# A minibinder against a folate pathway pyrophosphokinase

The binder covers a mixed surface on 2-amino-4-hydroxy-6-hydroxymethyldihydropteridine pyrophosphokinase from Bacteroidota, where an acidic patch, an arginine-bearing loop and several nonpolar side chains lie together.

Target sequence: MEQLYLLLGGNLGDKQKIFTETERQIGLQLGEVVRKSHIYETEPWGFESDDLFWNQAMIVETALPETECLRIIHAIEEEVGRIRSNQQYSSRIIDVDILFYGDHVVNSQELEIPHPRMIGRKFVLVPLSEIASGKIHPVFGKTIAQLLTDCPDPLRVSILETPFVS

Starting binder, 74 residues: MMTKEEYVEKLKELVESWDGSGKLSDGDREAIRAAREFSDEELLELYEEIKNSPYSGYLSIVLRELIMKGVIKQ

A binder loop meets the target's acidic E77, D95 and D97. Binder helix 2 faces E112 and the loop carrying P116 and R117, while helix 4 runs along that loop toward V139 and F140. All structures and outcomes here are computed, with each trial judged by a model's score for the interface and none by experiment. Each trial alters the running best, initially the starting binder.

Trial 1. D28F+R64M scores below the running best. Binder D28, in helix 2, forms a salt bridge with target R117. Binder R64, in helix 4, pairs with E112, hydrogen-bonds to N107 and touches V139. Both replacements remove a charge, but the variant has no reliable pose, and their effects cannot be separated.

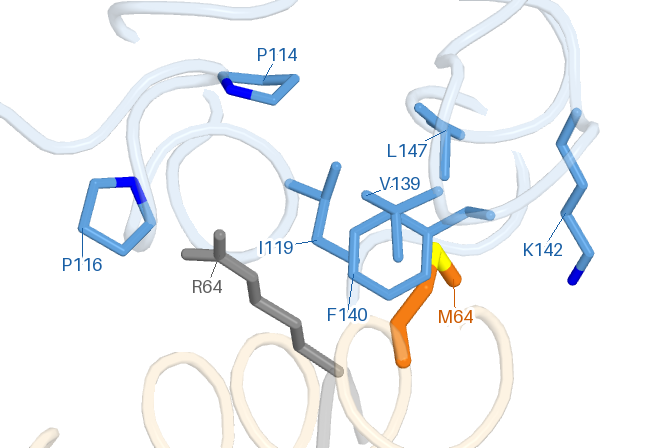
R64M overlaid on the earlier pose near P116, V139 and F140, with the old side chain gray, the new one orange and target residues blue. Throughout, dashed lines are the polar contacts of just the one model drawn; only those that persist from model to model count as bonds in the text.

Trial 2. With R64V alone, computed binding goes down. Valine is short and branched, so it probably cannot span the gap to target N107 and E112, nor bond with their side chains. The model cannot place this variant with confidence.

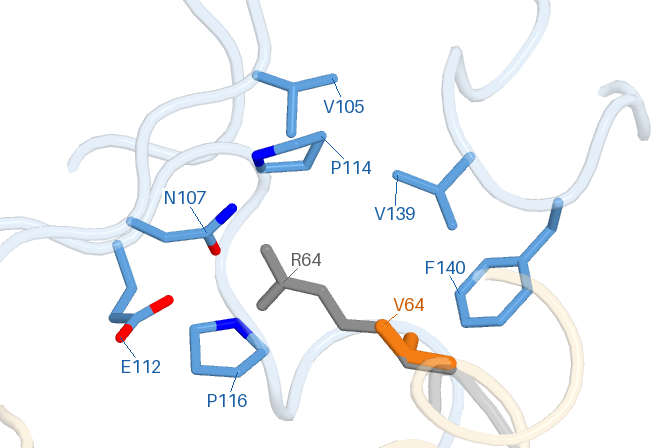
R64V overlaid on the earlier pose, near target N107, E112 and V139.

Trial 3. K23E is predicted to bind worse. The binder's loop lysine forms salt bridges with target E77 and D97, lies against D95 and hydrogen-bonds to the V96 backbone. No dependable pose emerges for glutamate, but repulsion among these carboxylates is a likely cause.

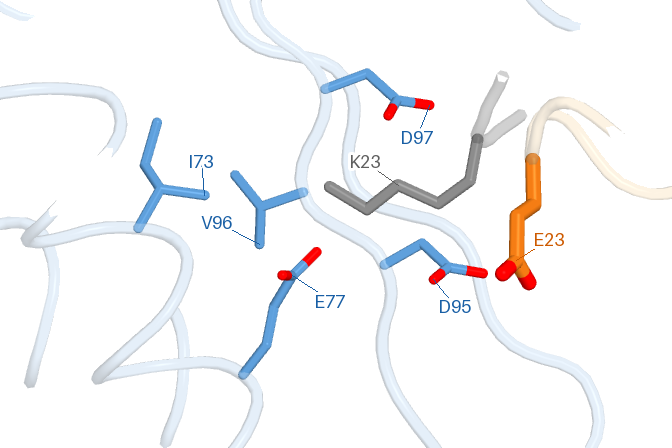
K23E with target E77, D95, V96 and D97.

Trial 4. L24I+D28G+Y58Q is inferior by the score. All three original residues rest against target R117, and L24, in the binder loop, also covers H115 and P116. Together the changes reshape the leucine, delete a salt bridge and remove an aromatic ring from helix 4. This may leave R117 poorly held, though the pose is uncertain.

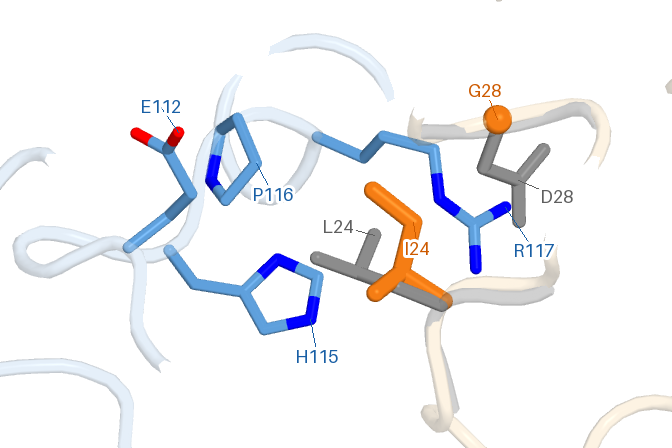
L24I and D28G overlaid on the earlier pose, beside target H115, P116 and R117.

Trial 5. D28N+R64A+Q74E also scores below the running best. Asparagine neutralizes the partner of target R117, alanine falls short of N107 and E112, and glutamate adds charge where the binder's last residue lies on V139, F140 and G141. Any of these could matter, and no trustworthy pose distinguishes them.

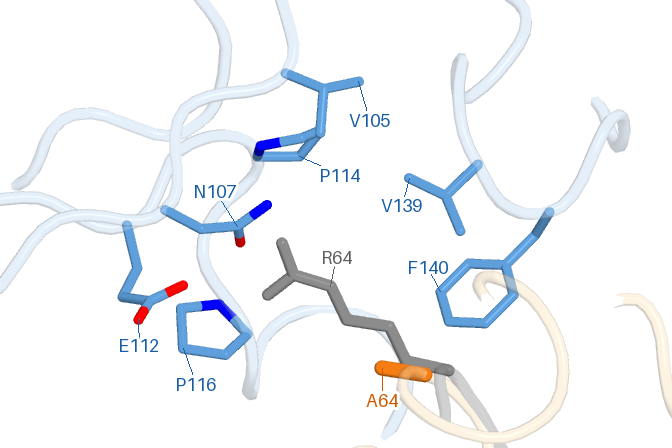
R64A overlaid on the earlier pose, near target N107, E112 and V139.

Trial 6. K23L leaves computed binding about level and is not kept. The salt bridges to target E77 and D97 vanish, as do hydrogen bonds from binder S21 and G22. Leucine instead settles against L7, D97, H115, F123 and V124. Burial in this largely nonpolar pocket seems to offset the lost polar contacts.

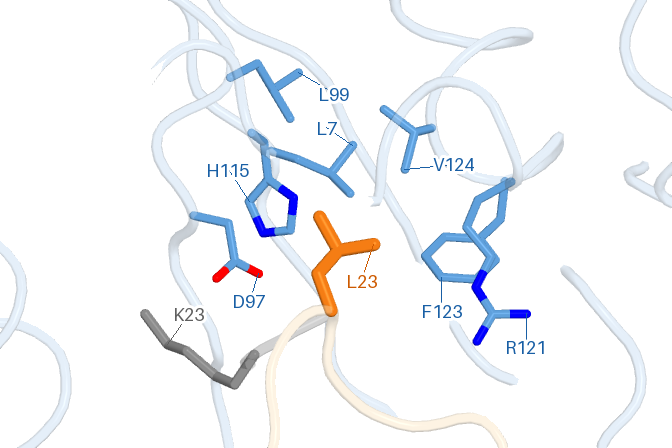
K23L with target L7, H115, F123 and V124.

Trial 7. For D28R+I61Q, computed binding falls. Arginine puts a positive charge where aspartate paired with target R117, while glutamine replaces a helix 4 isoleucine that only grazes P116. Repulsion is plausible, but the changes come together and yield no reliable pose.

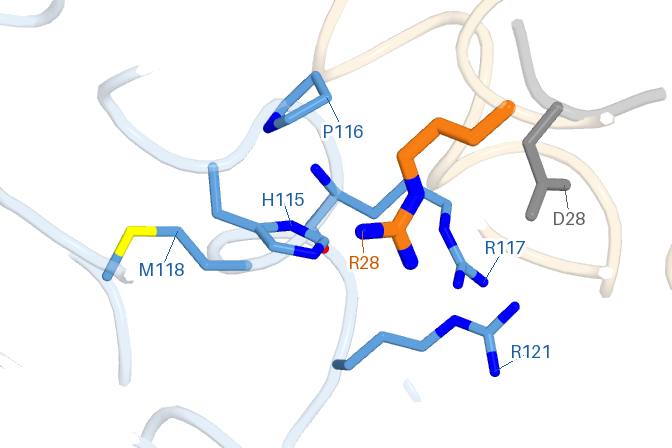
D28R overlaid on the earlier pose, near target P116, R117 and R121.

Trial 8. Q74N scores about the same, so glutamine stays. The shorter amide keeps contact with target F140, loses G141 and hydrogen-bonds to the V139 backbone. Binder R64 also gains a hydrogen bond to the I113 backbone. Either neutral amide appears to suit the binder's end.

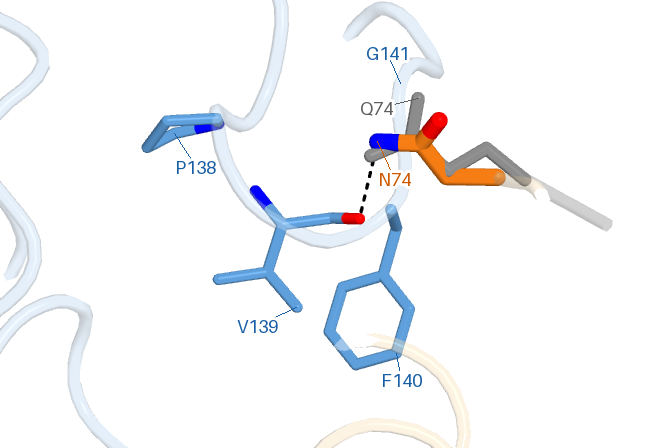
Q74N beside target V139, F140 and G141.

Trial 9. S60W+I61V+M68F, all in helix 4, is predicted to bind worse. Binder S60 hydrogen-bonds to the target's P116 backbone and fits against I119 and F140, whereas I61 and M68 have little steady contact. Tryptophan may crowd the serine's site, though it is not tested alone and the complex is poorly defined.

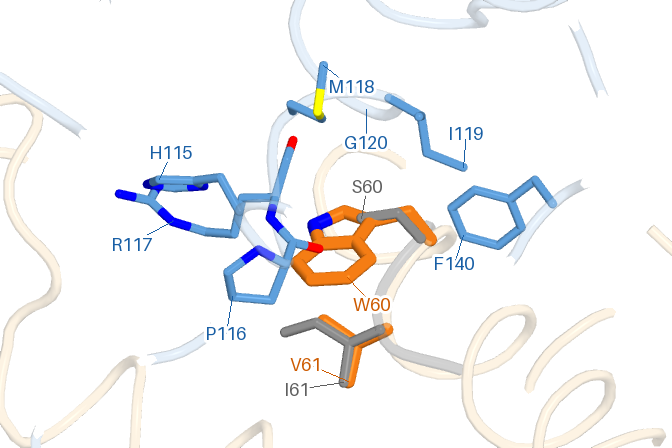
S60W and I61V overlaid on the earlier pose, near target P116, I119 and F140.

Trial 10. G57P scores above the running best and takes its place. In helix 4, glycine just brushes target R117 and G120, and proline just brushes G120 and R121, so contacts do not explain the gain. Replacing flexible glycine may steady this part of the binder.

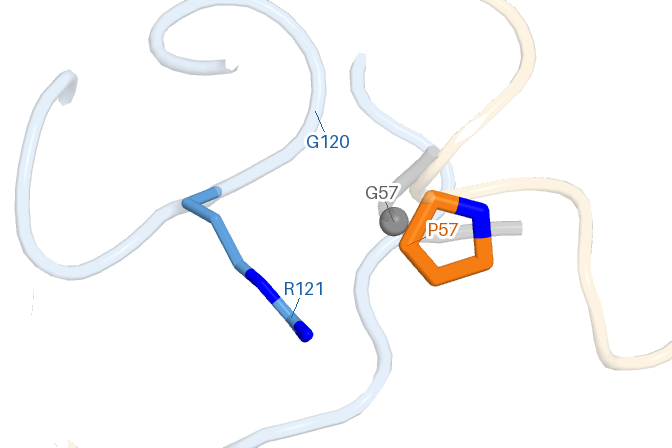
G57P near target G120 and R121.

Trial 11. P57V+Q74E is inferior by the score, and both changes are dropped. Valine replaces a proline with little target contact. Glutamate replaces a glutamine that, in the running best, hydrogen-bonds to the backbone of target P138 and V139. A carboxylate cannot donate hydrogen bonds as an amide does, but no firm pose confirms this explanation.

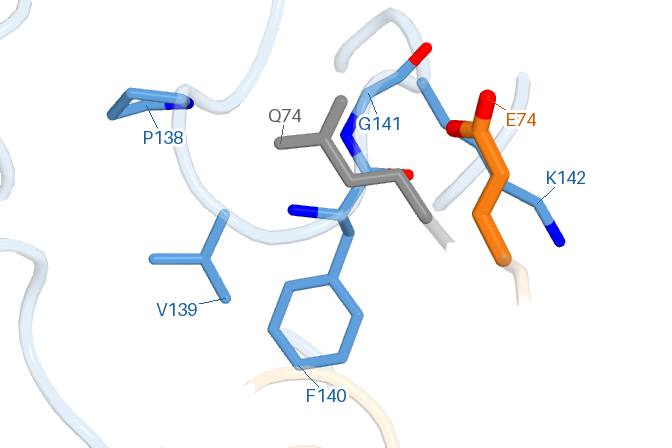
Q74E beside target P138, V139, F140 and K142.

Trial 12. P57V alone makes no real difference to the score, and proline stays. Valine lies against target R121 and D153, more contact than proline makes, without benefit. The position evidently tolerates either compact side chain, which points to Q74E, alone or in combination, as the liability in trial 11.

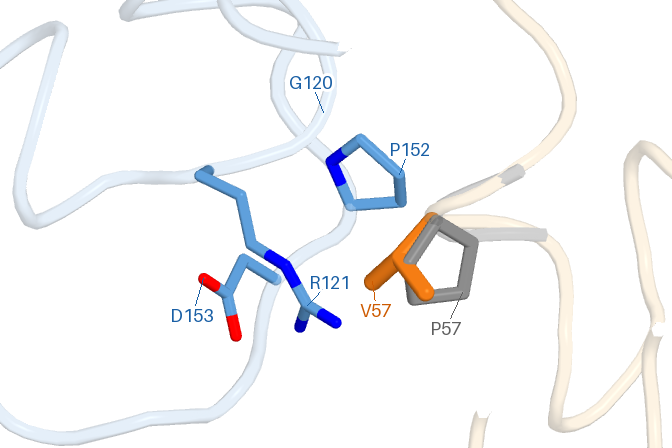
P57V with target G120, R121, P152 and D153.

Trial 13. R64A scores below the running best. A methyl group cannot replace arginine's hydrogen bond to target N107 or its salt bridge to E112, and it offers little packing in return. The pose becomes uncertain, as it did with valine here.

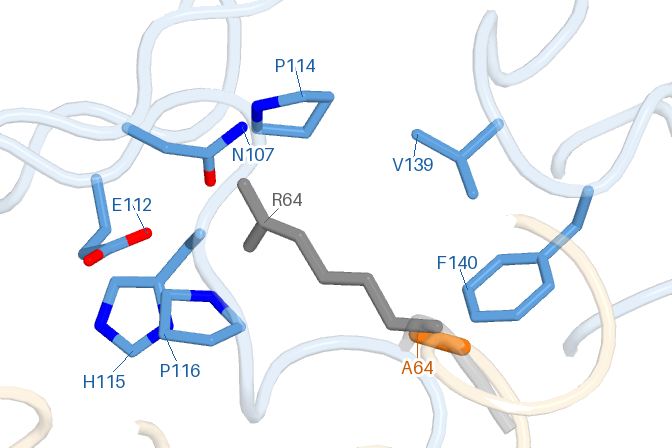
R64A near target N107, E112, V139 and F140.

Trial 14. R64V, now alongside P57, is predicted to bind far worse. Again the partner of target N107 and E112 is gone and the binder has no convincing placement. Taken with alanine, this suggests that a short side chain leaves too much of the site empty.

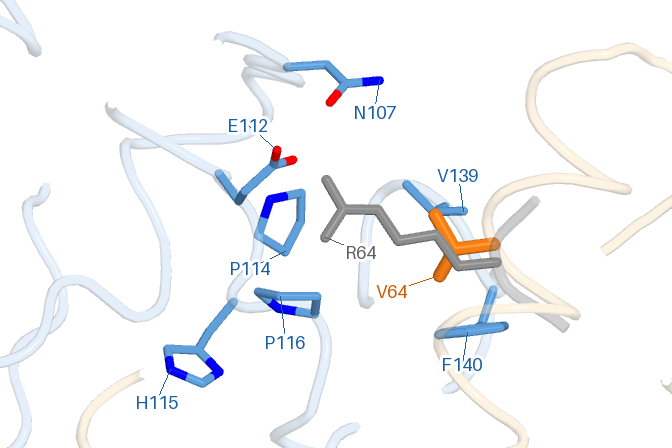
R64V near target N107, E112, P116 and V139.

Trial 15. G22L+K23R scores far above the running best and is carried forward. In the binder loop, G22 offered only a backbone hydrogen bond to target H115. Leucine keeps it, adds another to R117, and fills the pocket of L7, H115, F123 and V124 seen in trial 6. Arginine retains lysine's salt bridges to E77 and D97 and adds D95, despite the like charge of nearby target R92. The loop now serves both pocket and acidic patch, a likely reason for the gain, although neither change is isolated.

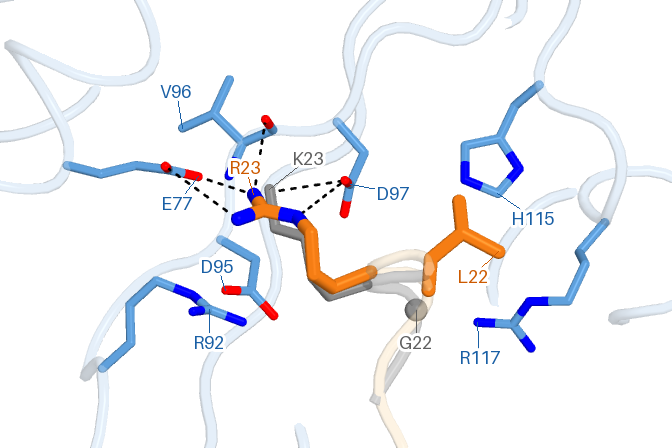
G22L and K23R with target E77, R92, D95, D97, H115 and R117.

Trial 16. V15A leaves the score essentially unchanged and is not retained. Both valine and alanine at this helix 1 position only skim target W45. Binder S21 loses its contact with F53, at no evident cost.

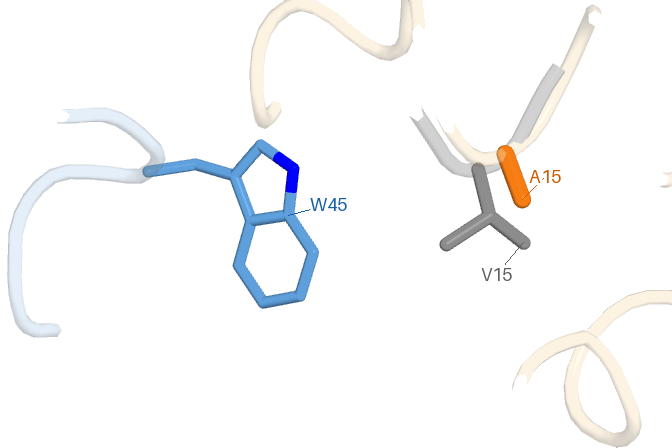
V15A near target W45.

Trial 17. L22V is about equal by the score, so leucine remains. Valine no longer reaches target L7, but keeps the packing on F123 and V124 and the backbone hydrogen bonds to H115 and R117. The pocket apparently need not be filled as far as L7.

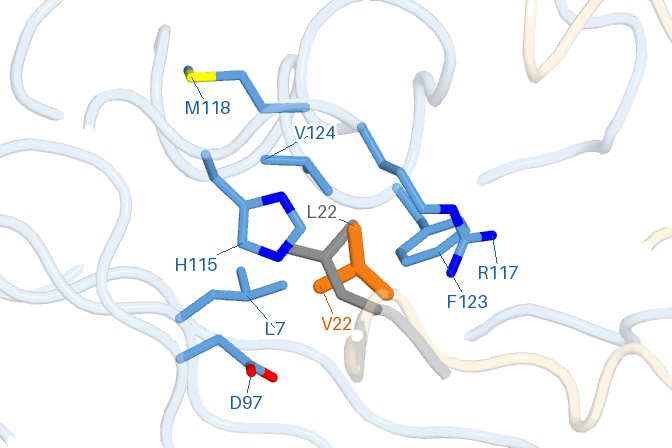
L22V with target L7, H115, R117, F123 and V124.

Trial 18. With V15A+S56R+R64M, computed binding goes up, and all three changes are kept. A15 has no steady target contact. In helix 4, R56 keeps serine's contact with target P152 and adds a hydrogen bond to its backbone. M64 gives up the bonds to N107 and E112 but lies across V139 as well as F140. Methionine's length may allow packing that alanine and valine cannot supply. V15A alone was neutral, but credit cannot be divided between the other two.

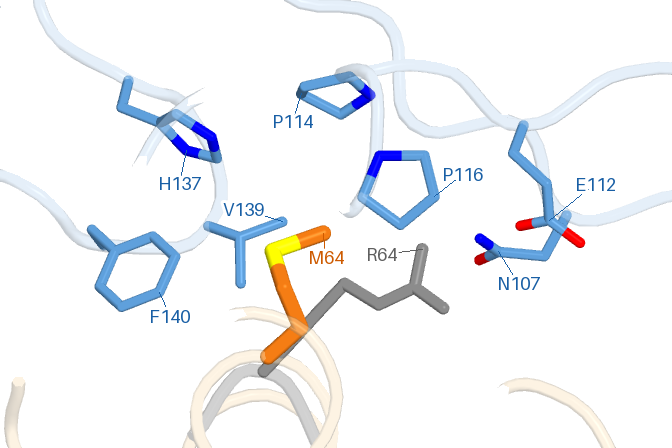
R64M with target N107, E112, V139 and F140.

The best design overall carries V15A+G22L+K23R+S56R+G57P+R64M. It scores far above the starting binder, and its interface is predicted with confidence.

Final binder: MMTKEEYVEKLKELAESWDGSLRLSDGDREAIRAAREFSDEELLELYEEIKNSPYRPYLSIVLMELIMKGVIKQ

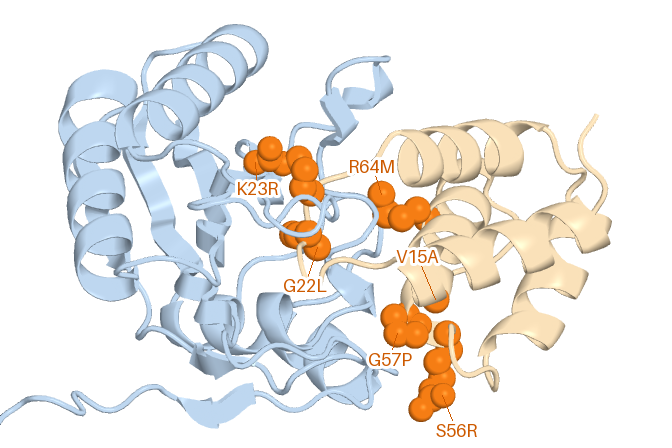
The final complex, with the target pale blue, the binder pale orange and the side chains that differ from the start as orange spheres.

Against this target, the predictions favor a binder loop with neighboring nonpolar and basic side chains. Leucine or valine at position 22 fits the target's F123 and V124 pocket, while arginine at 23 meets E77, D95 and D97. Glutamate at 23 is best avoided.

Binder L24, D28 and Y58 surround target R117, and the small S60 bonds to the P116 backbone. Every variant altering these scores lower, though always with other changes, so keeping them is the cautious choice.

Along helix 4, the predictions favor a compact residue such as proline over glycine at 57, and are compatible with arginine at 56. Position 64 appears to need length, either arginine reaching target E112 or methionine joining binder L63 and I67 on the V139 and F140 patch. Alanine and valine are disfavored there. At position 74, the predictions favor a neutral amide over an acid.